# Design review: a minibinder against a phage tail assembly protein

The target was a phage tail assembly protein from Actinomycetes, possibly a single domain of it.

Target sequence: MAENIEVEPLGEHDYLVRARYPEGVAESRFRAGPNLLEQLGASPADEQRLVEHSASYLLAHQPVIDLPPMVDLEDLAAVYDGYLAEMRKAMTGP

Starting binder sequence: MKFKRNYTEEEVKEALREYRELMREVRERGKPTREQRVEIAAFRLHGLRPLERYAEKYGLEEEYREAQQ

Co-folded model of the target and the binder:
Amino acid sequence: MAENIEVEPLGEHDYLVRARYPEGVAESRFRAGPNLLEQLGASPADEQRLVEHSASYLLAHQPVIDLPPMVDLEDLAAVYDGYLAEMRKAMTGP
Amino acid sequence: MKFKRNYTEEEVKEALREYRELMREVRERGKPTREQRVEIAAFRLHGLRPLERYAEKYGLEEEYREAQQ
Repeated sequence: MAENIEVEPLGEHDYLVRARYPEGVAESRFRAGPNLLEQLGASPADEQRLVEHSASYLLAHQPVIDLPPMVDLEDLAAVYDGYLAEMRKAMTGP
Repeated sequence: MKFKRNYTEEEVKEALREYRELMREVRERGKPTREQRVEIAAFRLHGLRPLERYAEKYGLEEEYREAQQ
């Protein structure tokens, strides 16, 4: 990842995301909604990796300083038509 | 609602008012339409931090907080 993104599980589908940039670190809580893994055909074991790819996706589409304090992954799916396809691709690997 | 990286004071007020109106309509309806859900998500992802910064710049912090009730 071009940016230094760290993801730490907080329990119950919540993750602390830290995105490092030259002026500091942006923090956000990402929530993987209960149905999103099922919609993507992914297992619970893949949840943190999904959050990692989702953070990378969001930061490719907006500046890190605009990272909101909370991100629901279903909001990404609602706003970005390509998000689900990109996550399916990322979760299945080459 | 169109989100920007730079806002004038009047643009901040208008954006916050539009979001407050959107959320009032959703509460009255009981659930958002598909289009309203997209607008809410867009505000959360794109609008929230820039509007917070510009609201603070123009002394509109209370309006910012009220729009999110």

All structures and outcomes here are computed predictions, not measurements, and real binding may differ.

## Trial 1: P50D

Replacing Pro50, in the binder's second helix, with aspartate was computed to be strongly unfavorable. The proline had rested against the target's Asp66, and the variant could not be placed on the target with confidence. A carboxylate beside Asp66 would plausibly be repelled, though losing proline's backbone constraint may also have mattered. The starting sequence remained the working design.

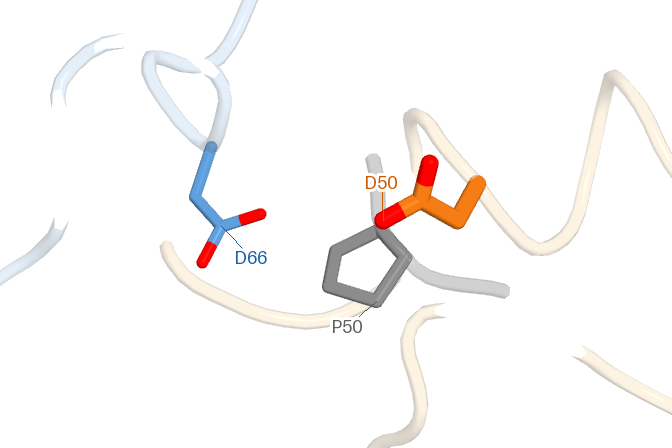
P50D is shown near the target's Asp66, with the old side chain in gray, the new one in orange and the target in blue. Dashes in these pictures mark polar contacts in a single prediction; the text counts only contacts that most of the models share.

## Trial 2: V38K and R49Y

Together, the second-helix replacements V38K and R49Y were computed to be highly unfavorable. The binder's Val38 had only grazed the target's Ala78 and Val79, whereas Lys38 formed a salt bridge with its Asp81. The binder's Arg49 had lain against the target's Asp66 and Pro69; Tyr49 met Pro68 and Pro69 instead, and the binder's Pro50 also lost touch with Asp66. The new salt bridge apparently could not offset the losses around Asp66, although this trial alone could not apportion the effect. Neither replacement was kept.

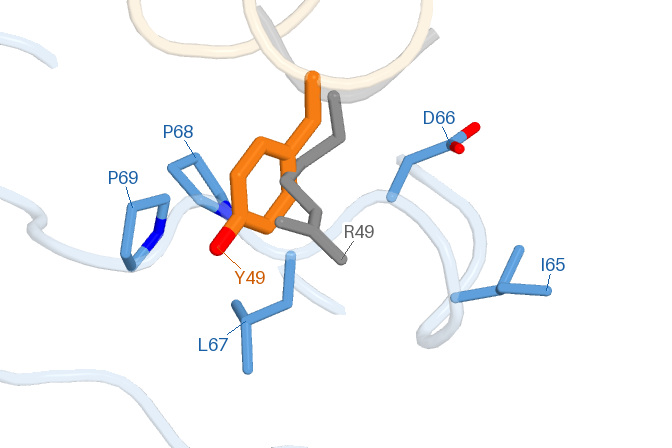
R49Y is shown beside the target's Ile65 through Pro69.

## Trial 3: L45K

L45K, in the second helix, was computed to be unfavorable by a wide margin and was discarded. The binder's Leu45 had nestled among the target's Val71, Asp75, Leu76 and Val79, with a backbone hydrogen bond to Gln62. With lysine, no reliable binding arrangement emerged. The likely cause was the cost of burying a charge in a largely hydrophobic patch.

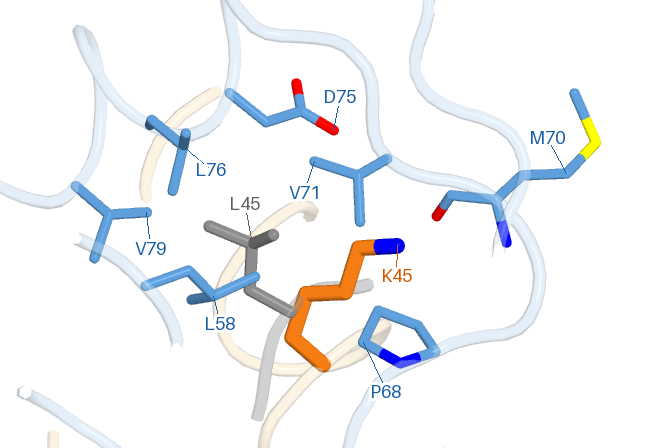
L45K is overlaid on the earlier design's pose, near the target's Val71, Asp75, Leu76 and Val79.

## Trial 4: R49Y

Made alone, R49Y was computed to be strongly unfavorable. Tyrosine again traded the target's Asp66 for Pro68 while retaining Pro69. The binder's Pro50 came away from the target's Asp66, and its Leu45 from the target's Val71. R49Y was therefore damaging without V38K, perhaps because a flexible, positive side chain suited the surroundings of Asp66 better than a neutral ring. Arg49 stayed.

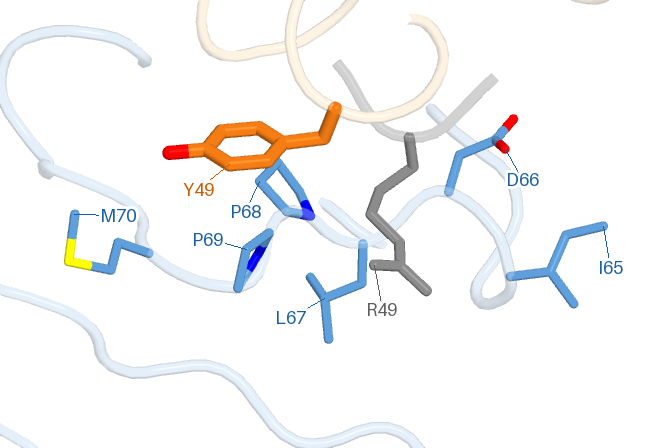
R49Y is shown with the target's Ile65 through Met70.

## Trial 5: L48M

The second-helix replacement L48M was computed to be essentially neutral and was not adopted. The binder's Leu48 had scarcely reached the target's Pro69, while methionine settled against it. Closer contact from a flexible chain seemed to add little.

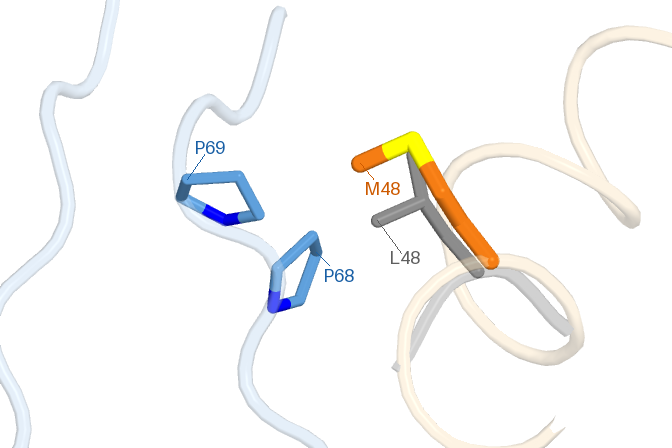
L48M is shown next to the target's Pro68 and Pro69.

## Trial 6: R5E and L48R

Pairing R5E, in the binder's N-terminal loop, with L48R was computed to be unfavorable. Arg5 had touched the target's Pro63 and formed a salt bridge with its Asp66. Neither Glu5 nor Arg48 held a lasting contact with the target, and the binder's Leu45 lost the target's Val71. Charge reversal near Asp66 was a plausible cause, but the two effects were not separated. Both replacements were dropped.

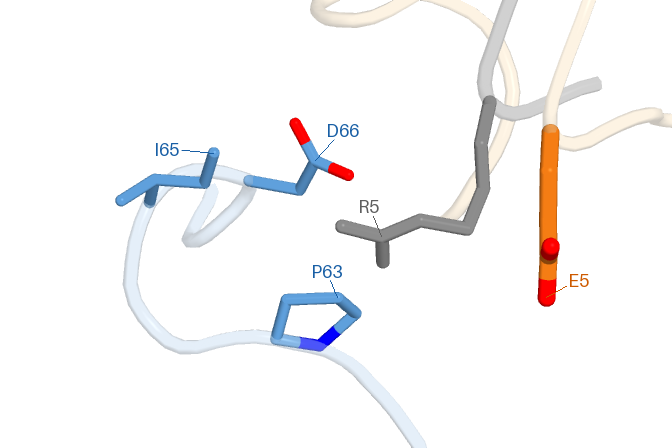
R5E is shown with the target's Pro63, Ile65 and Asp66.

## Trial 7: A41Q

An unfavorable result was computed for A41Q in the second helix. The binder's Ala41 had sat against the target's Asp75, and glutamine kept that contact while adding a hydrogen bond. Elsewhere, the binder's His46 gained contact with the target's Val79 but lost its hydrogen bond to Tyr80, and the binder's Leu45 parted from the target's Val71. The longer side chain may have nudged the helix out of position, so alanine was retained.

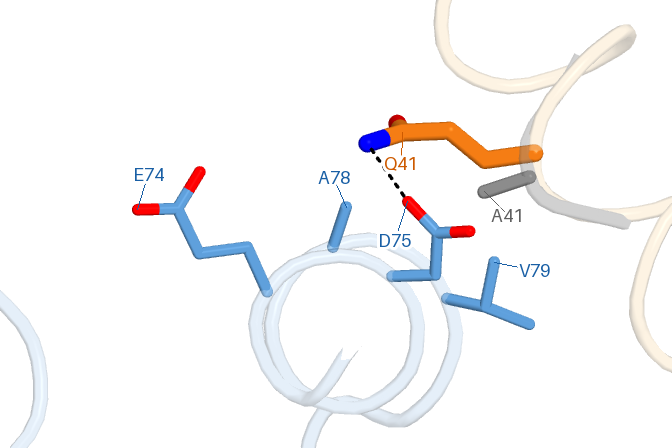
A41Q is shown near the target's Glu74, Asp75, Ala78 and Val79.

## Trial 8: L48Y

L48Y was computed to be favorable. Where the binder's leucine had only brushed the target's Pro69, tyrosine lay against it. Aromatic faces often pair well with proline rings, which could explain why tyrosine helped when methionine, reaching the same residue, had not. This variant became the working design.

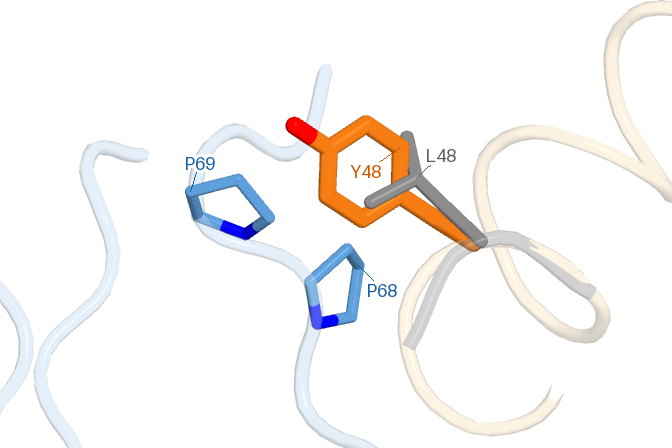
L48Y is shown beside the target's Pro68 and Pro69.

## Trial 9: R5Y

Against the new working design, R5Y was computed to be unfavorable. In this background the binder's Arg5 touched the target's Pro63 but no longer showed the salt bridge to Asp66. Tyrosine touched both residues, so the contacts did not explain the decline. A positive charge near Asp66 may have been useful even without direct pairing, and Arg5 was kept.

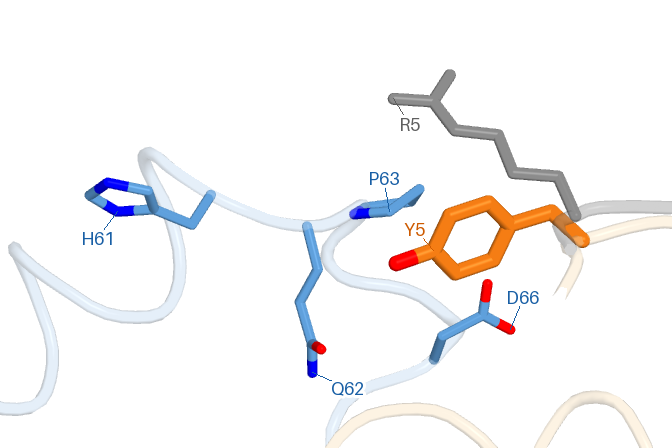
R5Y is shown with the target's His61, Gln62, Pro63 and Asp66.

## Trial 10: R49V

The computed effect of R49V was strongly unfavorable, and it was rejected. In the working design, Arg49 lay along the target's Asp66 and Pro69 and hydrogen-bonded to the backbone of its Leu67. Valine preserved only the Asp66 contact. Taken with the tyrosine result, this suggested a need for arginine's combination of reach, charge and hydrogen-bond donors.

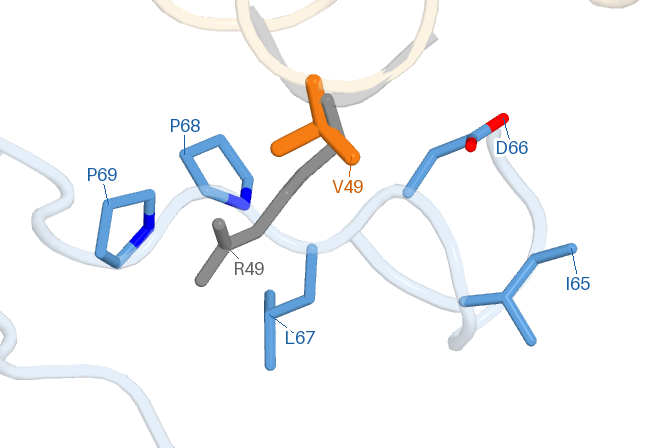
R49V is shown alongside the target's Ile65 through Pro69.

## Trial 11: R53N

R53N, further along the second helix, was computed to be highly unfavorable. The binder's Arg53 had formed a salt bridge with the target's Asp66, whereas the shorter, neutral asparagine found no stable partner. The binder's Leu45 also lost the target's Val71, hinting that the salt bridge helped seat the wider helix. The working design was unchanged.

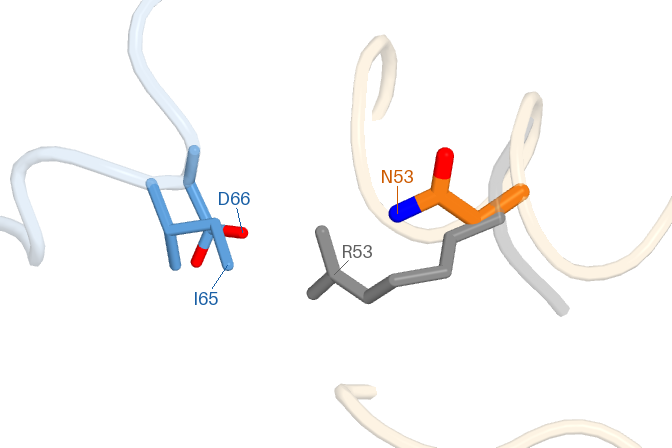
R53N is shown near the target's Ile65 and Asp66.

## Trial 12: R44W

Introducing tryptophan into the second helix with R44W was computed to be unfavorable. The binder's Arg44 had made a salt bridge with the target's Asp75. Tryptophan instead leaned on the target's Pro68 and Pro69 and hydrogen-bonded to the backbone of its Met70. These gains apparently fell short of replacing the charge pair, and Arg44 stayed.

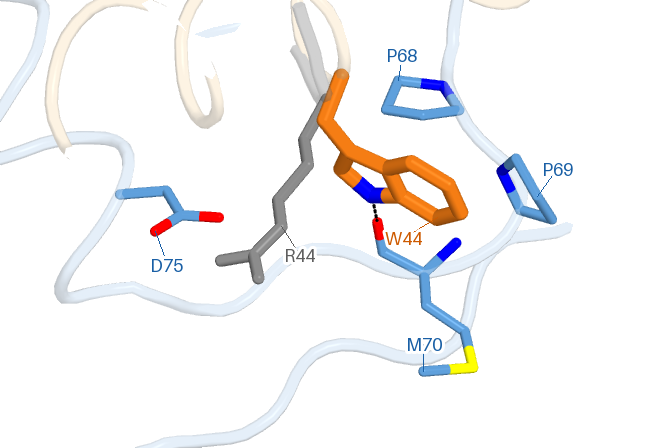
R44W is shown with the target's Pro68, Pro69, Met70 and Asp75.

## Trial 13: R44K and L45H

The double replacement R44K and L45H was computed to be strongly unfavorable and was set aside. The binder's Arg44 had paired with the target's Asp75, and its Leu45 had occupied the target's patch around Val71, Leu76 and Val79. No trustworthy complex was predicted for the variant. Since lysine preserved the charge, a polar histidine in the hydrophobic patch was the likelier cause, but neither change was tested alone.

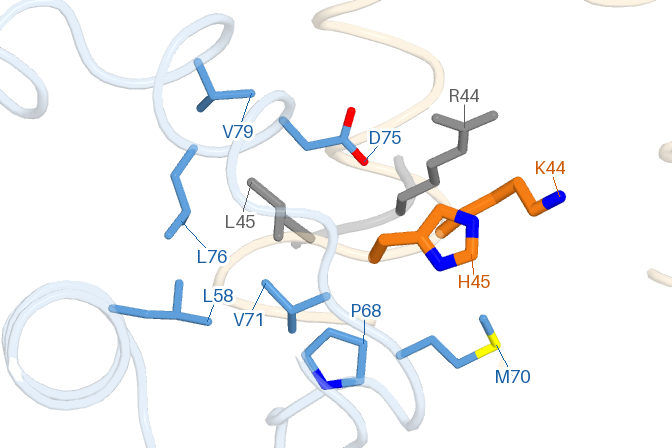
R44K and L45H are overlaid on the earlier design's pose, near the target's Val71, Asp75, Leu76 and Val79.

## Trial 14: E14A and H46N

E14A in the first helix and H46N in the second were jointly computed to be favorable. Binder position 14 had no persistent target contact before or after. The binder's His46 had rested on the target's Tyr80 and hydrogen-bonded to it; Asn46 gave up the packing but hydrogen-bonded to both Tyr80 and Gln62. A compact amide linking two polar partners offered a reasonable explanation, although Ala14 might have contributed by stabilizing its helix. Both replacements joined L48Y in the working design.

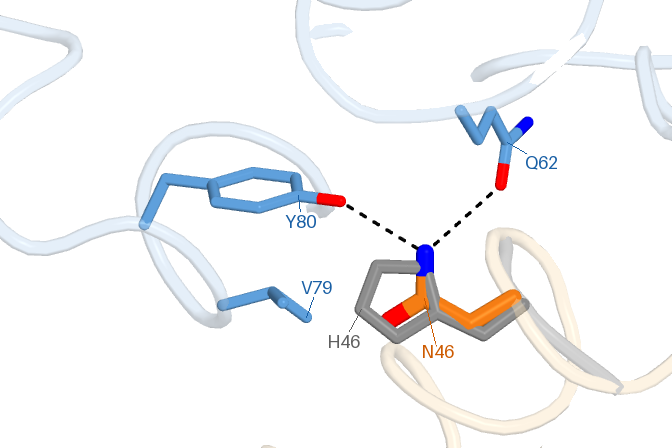
H46N is shown with the target's Gln62, Val79 and Tyr80.

## Trial 15: R44Y

For R44Y, the computed outcome was very unfavorable. The binder lost its salt bridge to the target's Asp75, and tyrosine only skimmed Pro68. The binder's Ala42 gained contact with the target's Val79, but its Asn46 lost the hydrogen bond to the target's Gln62. As with tryptophan, a ring seemed a poor substitute for positive charge, and the replacement was not kept.

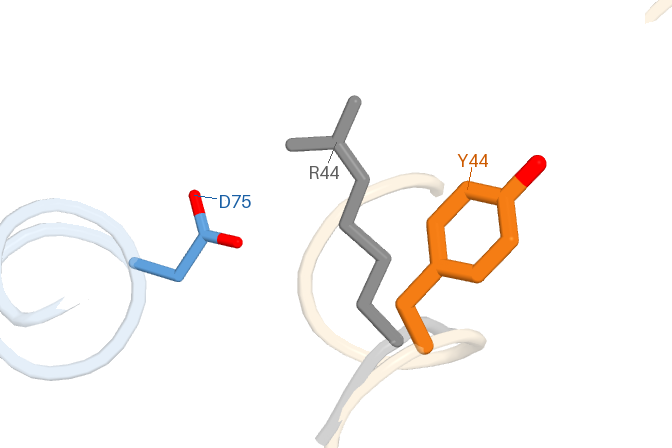
R44Y is shown near the target's Asp75.

## Trial 16: E9K

E9K, in the binder's first helix, was computed to make no appreciable difference. Neither glutamate nor lysine engaged the target consistently, which probably explained why the charge reversal was tolerated. Glu9 was retained.

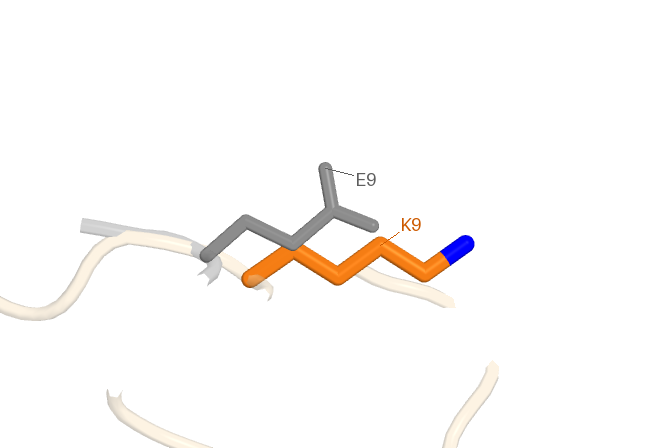
E9K is shown with no target residue close enough to be drawn.

## The design with E14A, H46N and L48Y

The best design overall carried E14A, H46N and L48Y. It was computed to be far more favorable than the start, and its interface was predicted with confidence.

Final binder sequence: MKFKRNYTEEEVKAALREYRELMREVRERGKPTREQRVEIAAFRLNGYRPLERYAEKYGLEEEYREAQQ

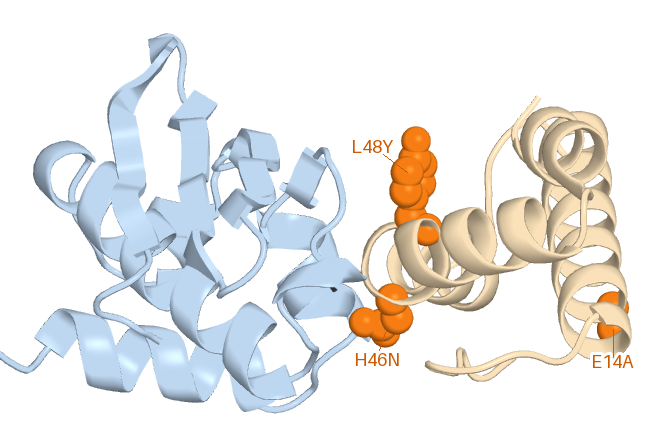
The whole final complex is shown with the target in pale blue, the binder in pale orange and the E14A, H46N and L48Y side chains as orange spheres.

## What this target wanted from a binder

The predictions favored an interface carried by the binder's second helix, with a hydrophobic center flanked by positive charges. Leu45 fitted the target's Val71, Leu76 and Val79. On one side, the binder's Arg44 and small Ala41 met the target's Asp75. On the other, the binder's Arg49, Pro50 and Arg53 gathered around the target's Asp66, with the loop residue Arg5 nearby on the target's Pro63. The predicted gains came with an aromatic ring at binder position 48, against the target's Pro69, and a small amide at 46, linking the target's Gln62 and Tyr80, though the latter was tested only alongside E14A.

The predictions disfavored a charged side chain, and probably a polar one, at binder position 45, as well as an acid at 50 and the bulkier glutamine at 41. They also argued against exchanging the arginines at 5, 44, 49 and 53 for neutral residues, even when the replacement made new contacts of its own.